# Tuning a helical minibinder against a Mesorhizobium CdiI protein

The starting design was a 79-residue minibinder that laid its second and third helices across a largely helical face of a CdiI immunity protein domain-containing protein from an unclassified Mesorhizobium. Nothing here was measured; every structure and outcome is a prediction.

Target sequence: MTAYNTIQPFKDWLDIVEQHYGSLDKFSDAPTVRIQLEHVNDTLAENESLIKHLTTAEAWPWEQDNKFLRELKEQLEQWLAQRSSPTTTNT

Starting binder: PSIEEMLEEMEKIAEKNPHLREYFKKFKELVEKVLKEAEEEVEEERKISPAAANSLRAHLLKSIRLLARFMLDDFRHQQ

Computed backbone of the complex, before any changes:
């Protein structure tokens, strides 16, 4: 009935990072986030390919996960873009 | 790479970097909690549809592997 919330573990991970390092910026860097973004893109592509072969009931959890992964992808892209902003925050 | 293999690599990194040991412990606890919760959801779904339960299990394990990869990537950065 209720699908497992795959978003919550990533939020819990971020909470742990924030408690110990204050922010993701201090725990990670742009090259690492780019690797993580590649993992998200690869996972989205794999899930979309799998969904084509599933019934509606089988596909529903994967479709919800893809919605989360697209949101995660946008957040990672925004994080990277903000660090490359033309409005300089680093002199 | 399996979740267990990624946790083993993170453990090795934490041994070389003592400030990461408590952090690894919290990450391992999170991964183990998530795996336990995932198994409970799969077993509930199995009562309704075994095929949907198999699909759900595959999906949840893949999602947890992605989380573990994020953790490992950051541990490699920190070493």
């Amino acid at each position: 009935m209720t699908a497992y919330n795959t978003i919550q573990p990533f939020k819990d991970w971020l909470d742990i990072v924030e408690q110990h390092y204050g922010s993701l910026d201090k725990f990670s860097d742009a090259p690492t986030v780019r690797i993580q973004l590649e993992h998200v893109n690869d996972t989205l592509a794999e899930n979309e390919s799998l969904i084509k072969h599933l019934t509606t009931a089988e596909a529903w959890p994967w479709e919800q996960d893809n919605k989360f992964l697209r949101e995660l992808k946008e957040q990672l892209e925004q994080w990277l873009a903000q660090r490359s902003s033309p409005t300089t925050t680093n002199t | 790479p399996s979740i267990e293999e990624m946790l083993e690599e993170m453990e090795k990194i934490a041994e070389k970097n003592p400030h990461l040991r408590e952090y690894f412990k919290k990450f391992k606890e999170l991964v183990e909690k998530v795996l336990k919760e995932a198994e409970e959801e799969v077993e509930e779904e199995r009562k309704i549809s075994p095929a949907a339960a198999n699909s759900l299990r595959a999906h949840l394990l893949k999602s947890i592997r992605l989380l573990a990869r994020f953790m490992l990537d950051d541990f490699r950065h920190q070493q």

On binder helix 2, Tyr23, Phe27 and Leu30 covered the patch around target Trp13 and Ile16. On helix 3, Leu66, Leu67 and Phe70 gathered around target Phe10. Toward one end of that helix, binder His59 rested against target Pro61, Trp62 and Asp65, and binder Lys62 formed a salt bridge with target Glu46. Toward the other, binder Asp74 hydrogen-bonded to target Ser28. All mutations below refer to the binder.

## The aromatic centre and its rim

With p.Phe27Ala/p.Phe70Met introduced, the predicted affinity held about steady, and the starting design was kept. Binder Ala27 only grazed target Ile16, where the ring had met target Trp13, Ile16 and Phe27. Binder Met70 lost target Val40 and Leu76 but kept target Phe10, Trp13, Gln36 and Leu72. Methionine may have been an adequate nonpolar substitute, though the contacts don't explain why the lost packing cost so little.

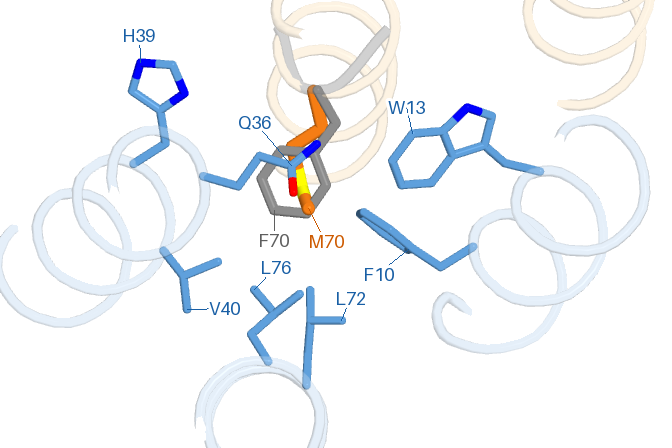
The p.Phe70Met site among target Phe10, Trp13, Gln36 and Leu72, with the old side chain gray, the new one orange and target residues blue. Here and below, any dashes link polar atoms that lie close in one sampled model; some don't hold up in repeat predictions, and the text doesn't count them.

Once p.Asp74Phe was present, the binder's modelled hold loosened sharply. The aspartate had leaned on target Phe27 while bonding to target Ser28, and the mutant could not be placed reliably. A bulky ring that cannot make that hydrogen bond may have been a poor fit for this partly polar rim.

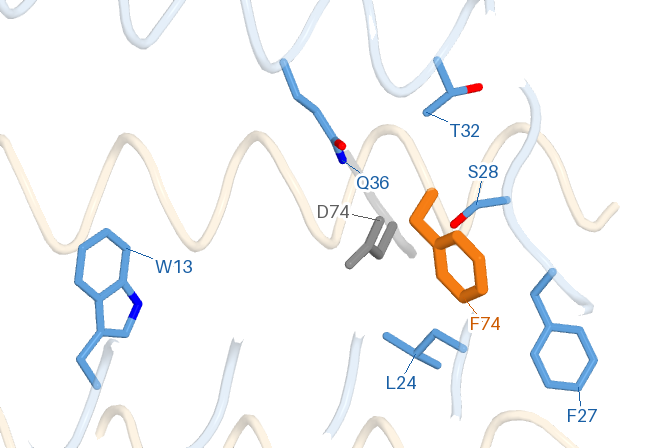
The p.Asp74Phe site with target Phe27, Ser28, Thr32 and Gln36.

When p.Tyr23Arg was assessed, the binder was predicted to underperform the starting design. The tyrosine had nestled against target Ile16, Val17, His20 and Tyr21, whereas arginine gave no trustworthy bound structure. That largely nonpolar, aromatic patch plausibly offered little compensation for burying a charge.

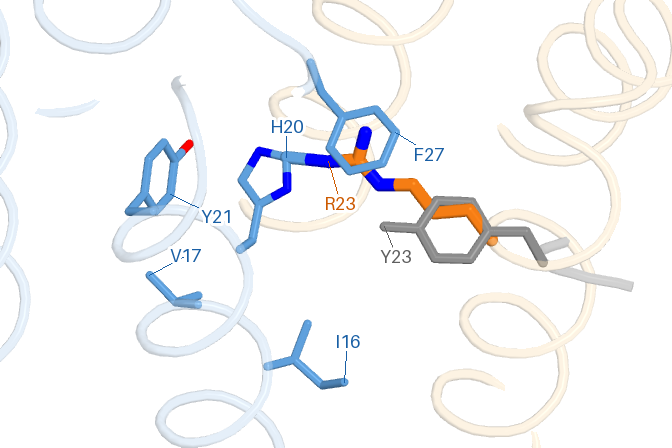
The p.Tyr23Arg mutation beside target Ile16, Val17, His20 and Tyr21.

The pair p.Tyr23Gln/p.Asp73Pro probably impaired binding, going by the prediction, and left the binder's placement uncertain. Glutamine put a polar amide where the ring had been. Binder Asp73 had only brushed the surface near target Gln36, but proline could have distorted helix 3, so either mutation might have been responsible.

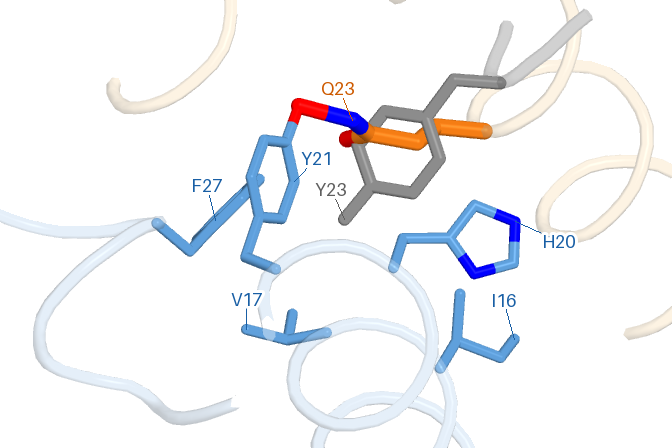
The p.Tyr23Gln mutation beside target Ile16, Val17, His20 and Tyr21.

Honestly, the p.Tyr23Phe mutant looked like a wash in the model, and it was not carried forward. Phenylalanine kept the tyrosine's partners and added target Phe27, while binder Phe27 slipped off target Ile16. The hydroxyl therefore seemed dispensable as long as a nonpolar group covered the patch.

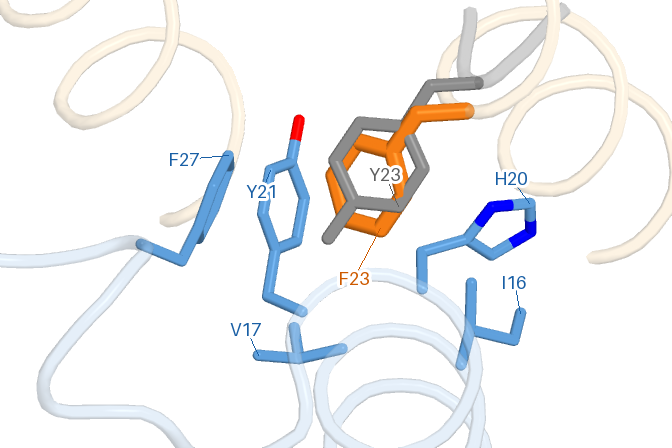
The p.Tyr23Phe site with target Ile16, Val17, His20, Tyr21 and Phe27.

## Both ends of helix 3

With p.Lys62Thr/p.Asp74Ala introduced, the computed affinity fell far below that of the starting design, and no dependable complex emerged. Threonine lacked the charge and reach with which the lysine had engaged target Glu46 and Asn47, and the alanine side chain could not bond to target Ser28. Polar anchors went at both ends together, so their costs could not be separated.

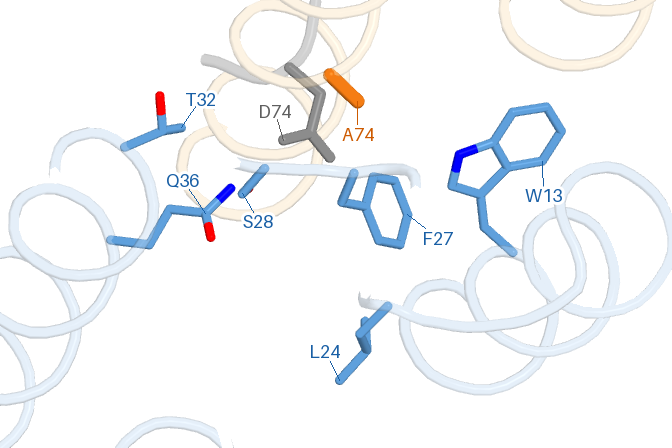
The p.Asp74Ala site with target Phe27, Ser28, Thr32 and Gln36.

Provided p.His59Met was present, the binder's predicted hold tightened greatly, and this became the best design so far. Methionine retained the histidine's contacts with target Pro61, Trp62 and Asp65 and also reached target Thr6. A flexible, nonpolar chain probably settled against the proline and tryptophan rings better than a polar imidazole had.

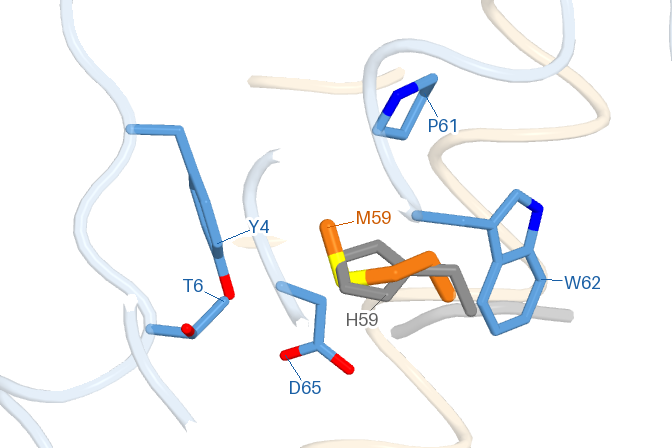
The p.His59Met mutation among target Thr6, Pro61, Trp62 and Asp65.

Assessed on that Met59 background, p.Asp74Ser was predicted to perform like the best design so far, so aspartate stayed. In this background the aspartate had simply rested on target Phe27. Serine kept that contact and hydrogen-bonded to target Gln36, while binder Gln78 lost target Tyr21. Set beside the phenylalanine result, this suggested that a small polar residue sufficed, charged or not.

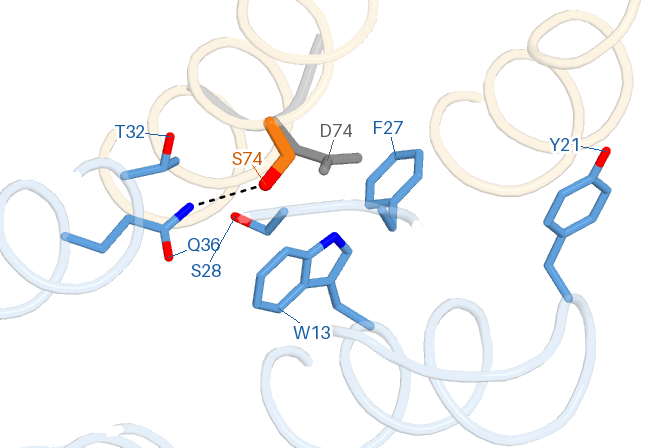
The p.Asp74Ser site with target Phe27, Ser28 and Gln36.

The combination p.Leu30His/p.Met59Lys probably impaired binding, and by a large computed margin. Binder His30 hydrogen-bonded to target Asp12 but gave up the leucine's packing against target Trp13 and Ile16. Binder Lys59 kept only target Trp62 of the methionine's partners. Nonpolar packing thinned at both sites, and neither mutation could be blamed alone.

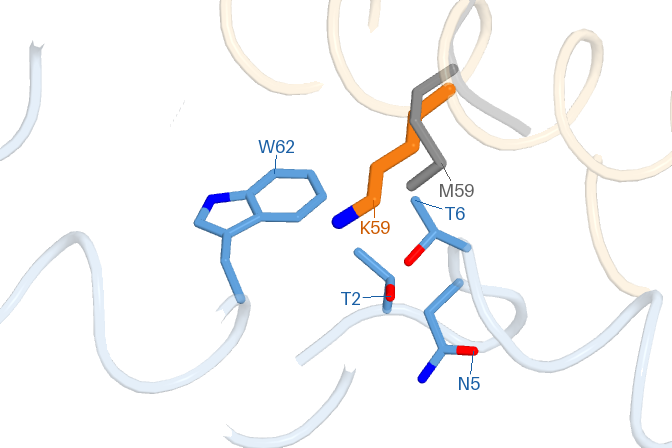
The p.Met59Lys site near target Thr2, Asn5, Thr6 and Trp62, with the old binder laid onto the new pose.

Frankly, the p.Tyr23Phe/p.Lys62Leu mutant looked like a big step backward in predicted binding, with no convincing docked arrangement. Binder Lys62 had paired with target Glu46, bonded to target Asn47 and lain against target Trp62, and leucine could offer only packing. Since p.Tyr23Phe alone had been neutral, albeit in the starting design, losing the lysine was the likelier cause.

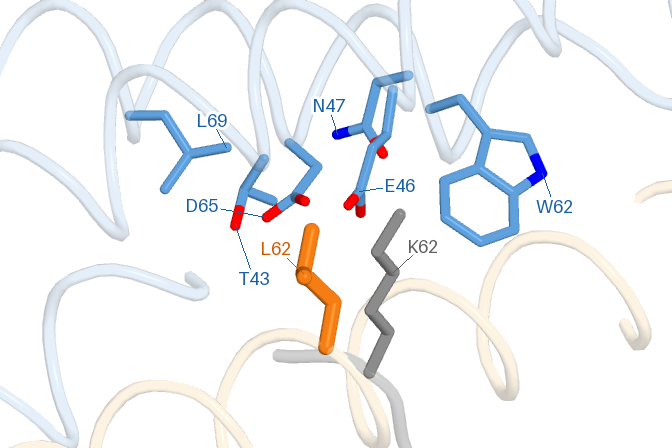
The p.Lys62Leu site near target Glu46, Asn47 and Trp62, with the variant laid onto the earlier design's pose.

## Around target Trp13 and His39

With p.Tyr23Met introduced, the predicted affinity rose, and the mutation joined Met59 in the best design so far. Methionine kept target Ile16, Val17, His20 and Tyr21 and extended to target Trp13 and Phe27. Elsewhere, binder Asp74 gained hydrogen bonds to target Ser28 and Gln36, although binder Phe27 and Leu30 lost target Ile16. The patch apparently suited nonpolar side chains, and a flexible one may have followed its shape better than a ring.

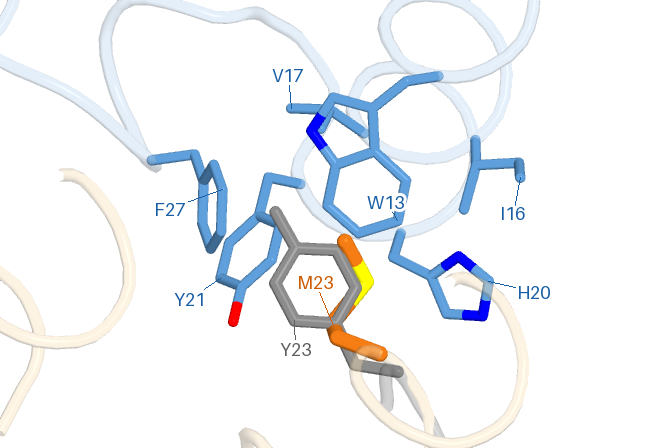
The p.Tyr23Met mutation among target Trp13, Ile16, Val17, His20, Tyr21 and Phe27.

Once p.Phe27Asn/p.Arg69Met was added, the modelled hold tightened again, and both mutations were carried forward. Binder Phe27 had by then touched only target Trp13, and asparagine replaced that packing with a hydrogen bond to the same residue. Binder Met69 stayed against target His39 without the arginine's hydrogen bond. Binder Leu30 also regained target Ile16, and binder Phe70 picked up target Trp13 and His39. The centre may have seated better, but neither mutation was tested alone.

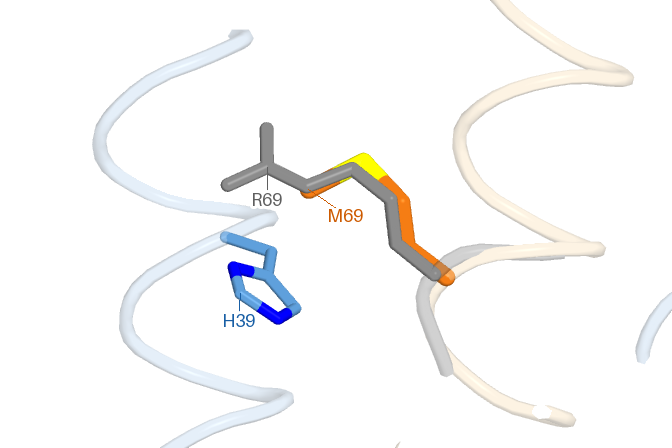
The p.Arg69Met mutation next to target His39.

## Along the target's N-terminal stretch

When p.Ser63Arg was assessed, the binder was predicted to fall far short of the best design so far. Serine had sat against target Thr6. Arginine instead reached target Ile7, Phe10 and Phe68 and made a salt bridge with target Asp65, while binder Met23 lost target Ile16 and Val17. Accommodating the long side chain may have shifted helix 2, so that an attractive local interaction cost more elsewhere.

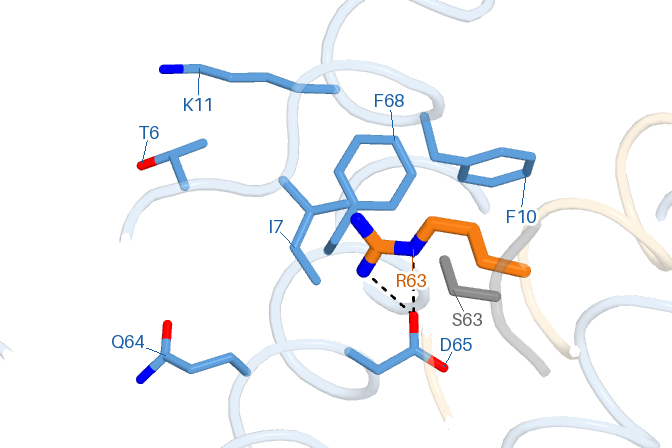
The p.Ser63Arg site with target Thr6, Ile7, Phe10, Asp65 and Phe68.

By the prediction, p.Lys26Glu/p.Met71Val probably impaired binding severely. Binder Lys26 had lain across target Ile16 and His20, whereas glutamate hardly reached the isoleucine. Binder Val71 still met target Trp13, as the methionine had. A new negative charge facing an acidic target could have hurt, as could a short, beta-branched residue in a helix, and this variant did not distinguish them.

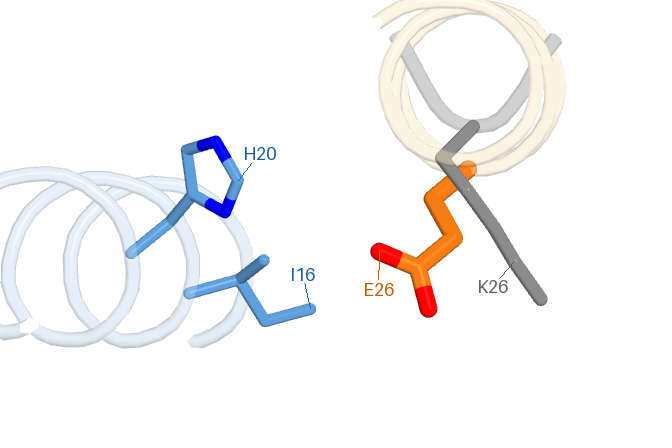
The p.Lys26Glu mutation beside target Ile16 and His20.

Honestly, the p.Val34Arg/p.Met59Lys mutant looked like a step backward in the model, and the binder sat differently. Binder Arg34 traded the valine's contact with target Pro9 for target Gln8 and a salt bridge to target Asp12. Binder Lys59 left the methionine's site for target Glu46 and Asn47. The new polar contacts apparently did not repay the lost packing, though the share of each mutation remained unknown.

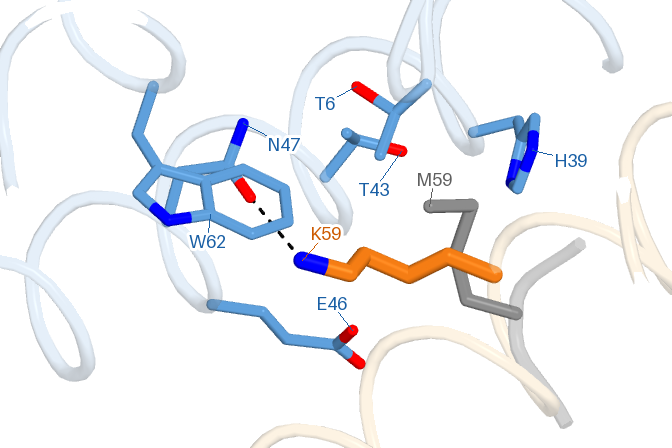
The p.Met59Lys site near target Glu46, Asn47 and Trp62, with the old binder laid onto the new pose.

With p.Leu67Ile introduced, the computed affinity fell. Leucine had spanned target Pro9, Phe10 and Trp13, but isoleucine kept only the tryptophan, and binder Met23 again lost target Ile16 and Val17. Because the two residues are isomers, shape was the likely issue, with branching nearer the backbone fitting this spot less well.

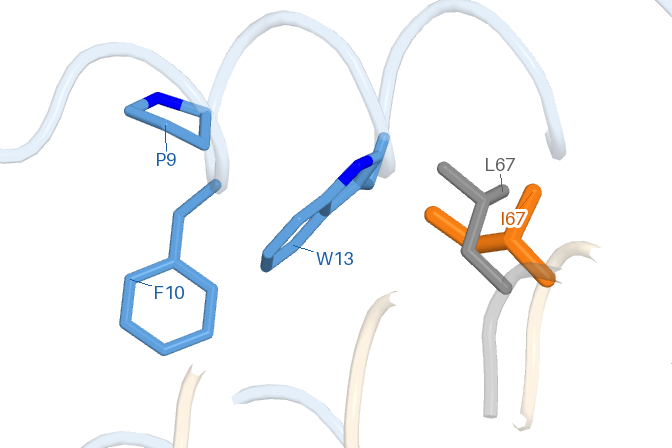
The p.Leu67Ile mutation against target Pro9, Phe10 and Trp13.

## The whole interface

The best design overall carried p.Tyr23Met/p.Phe27Asn/p.His59Met/p.Arg69Met. It was predicted to bind far better than the start, with a confidently modelled interface.

Final binder: PSIEEMLEEMEKIAEKNPHLREMFKKNKELVEKVLKEAEEEVEEERKISPAAANSLRAMLLKSIRLLAMFMLDDFRHQQ

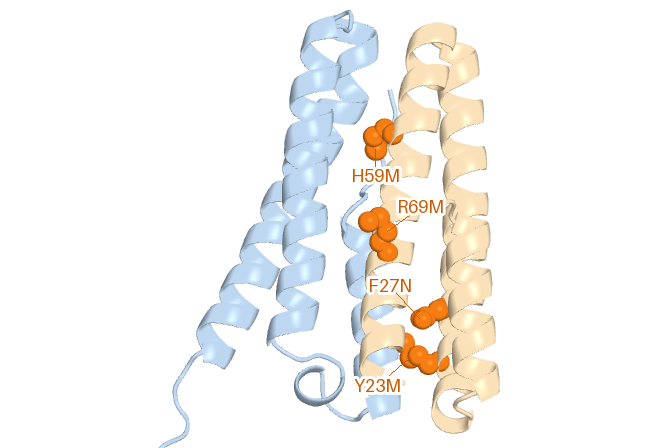
The final complex, with the target pale blue, the binder pale orange and side chains that differ from the start as orange spheres.

The predictions favored a closely fitted nonpolar core with polar anchors at its edges. The clearest gains came from methionine at binder position 59, against target Pro61 and Trp62, and at binder position 23, on the patch around target Ile16 and Tyr21. Binder Asn27 and Met69 were supported only as a pair. In the centre, binder position 67 preferred leucine to isoleucine, while binder Leu30, Phe70 and Met71 packed around target Trp13 without being tested singly. The predictions also favored the binder's small serine at 63, a small polar residue at 74 and, on evidence from paired mutations, lysine at 62 facing target Glu46.

On the binder, the predictions argued against arginine at 23 or 63 and a bulky ring at 74. Less certainly, since each came with another mutation, they disfavored lysine at 59, glutamine at 23, glutamate at 26, histidine at 30, arginine at 34, valine at 71 and proline at 73. Variants that gained a salt bridge while giving up established packing were predicted to bind less well.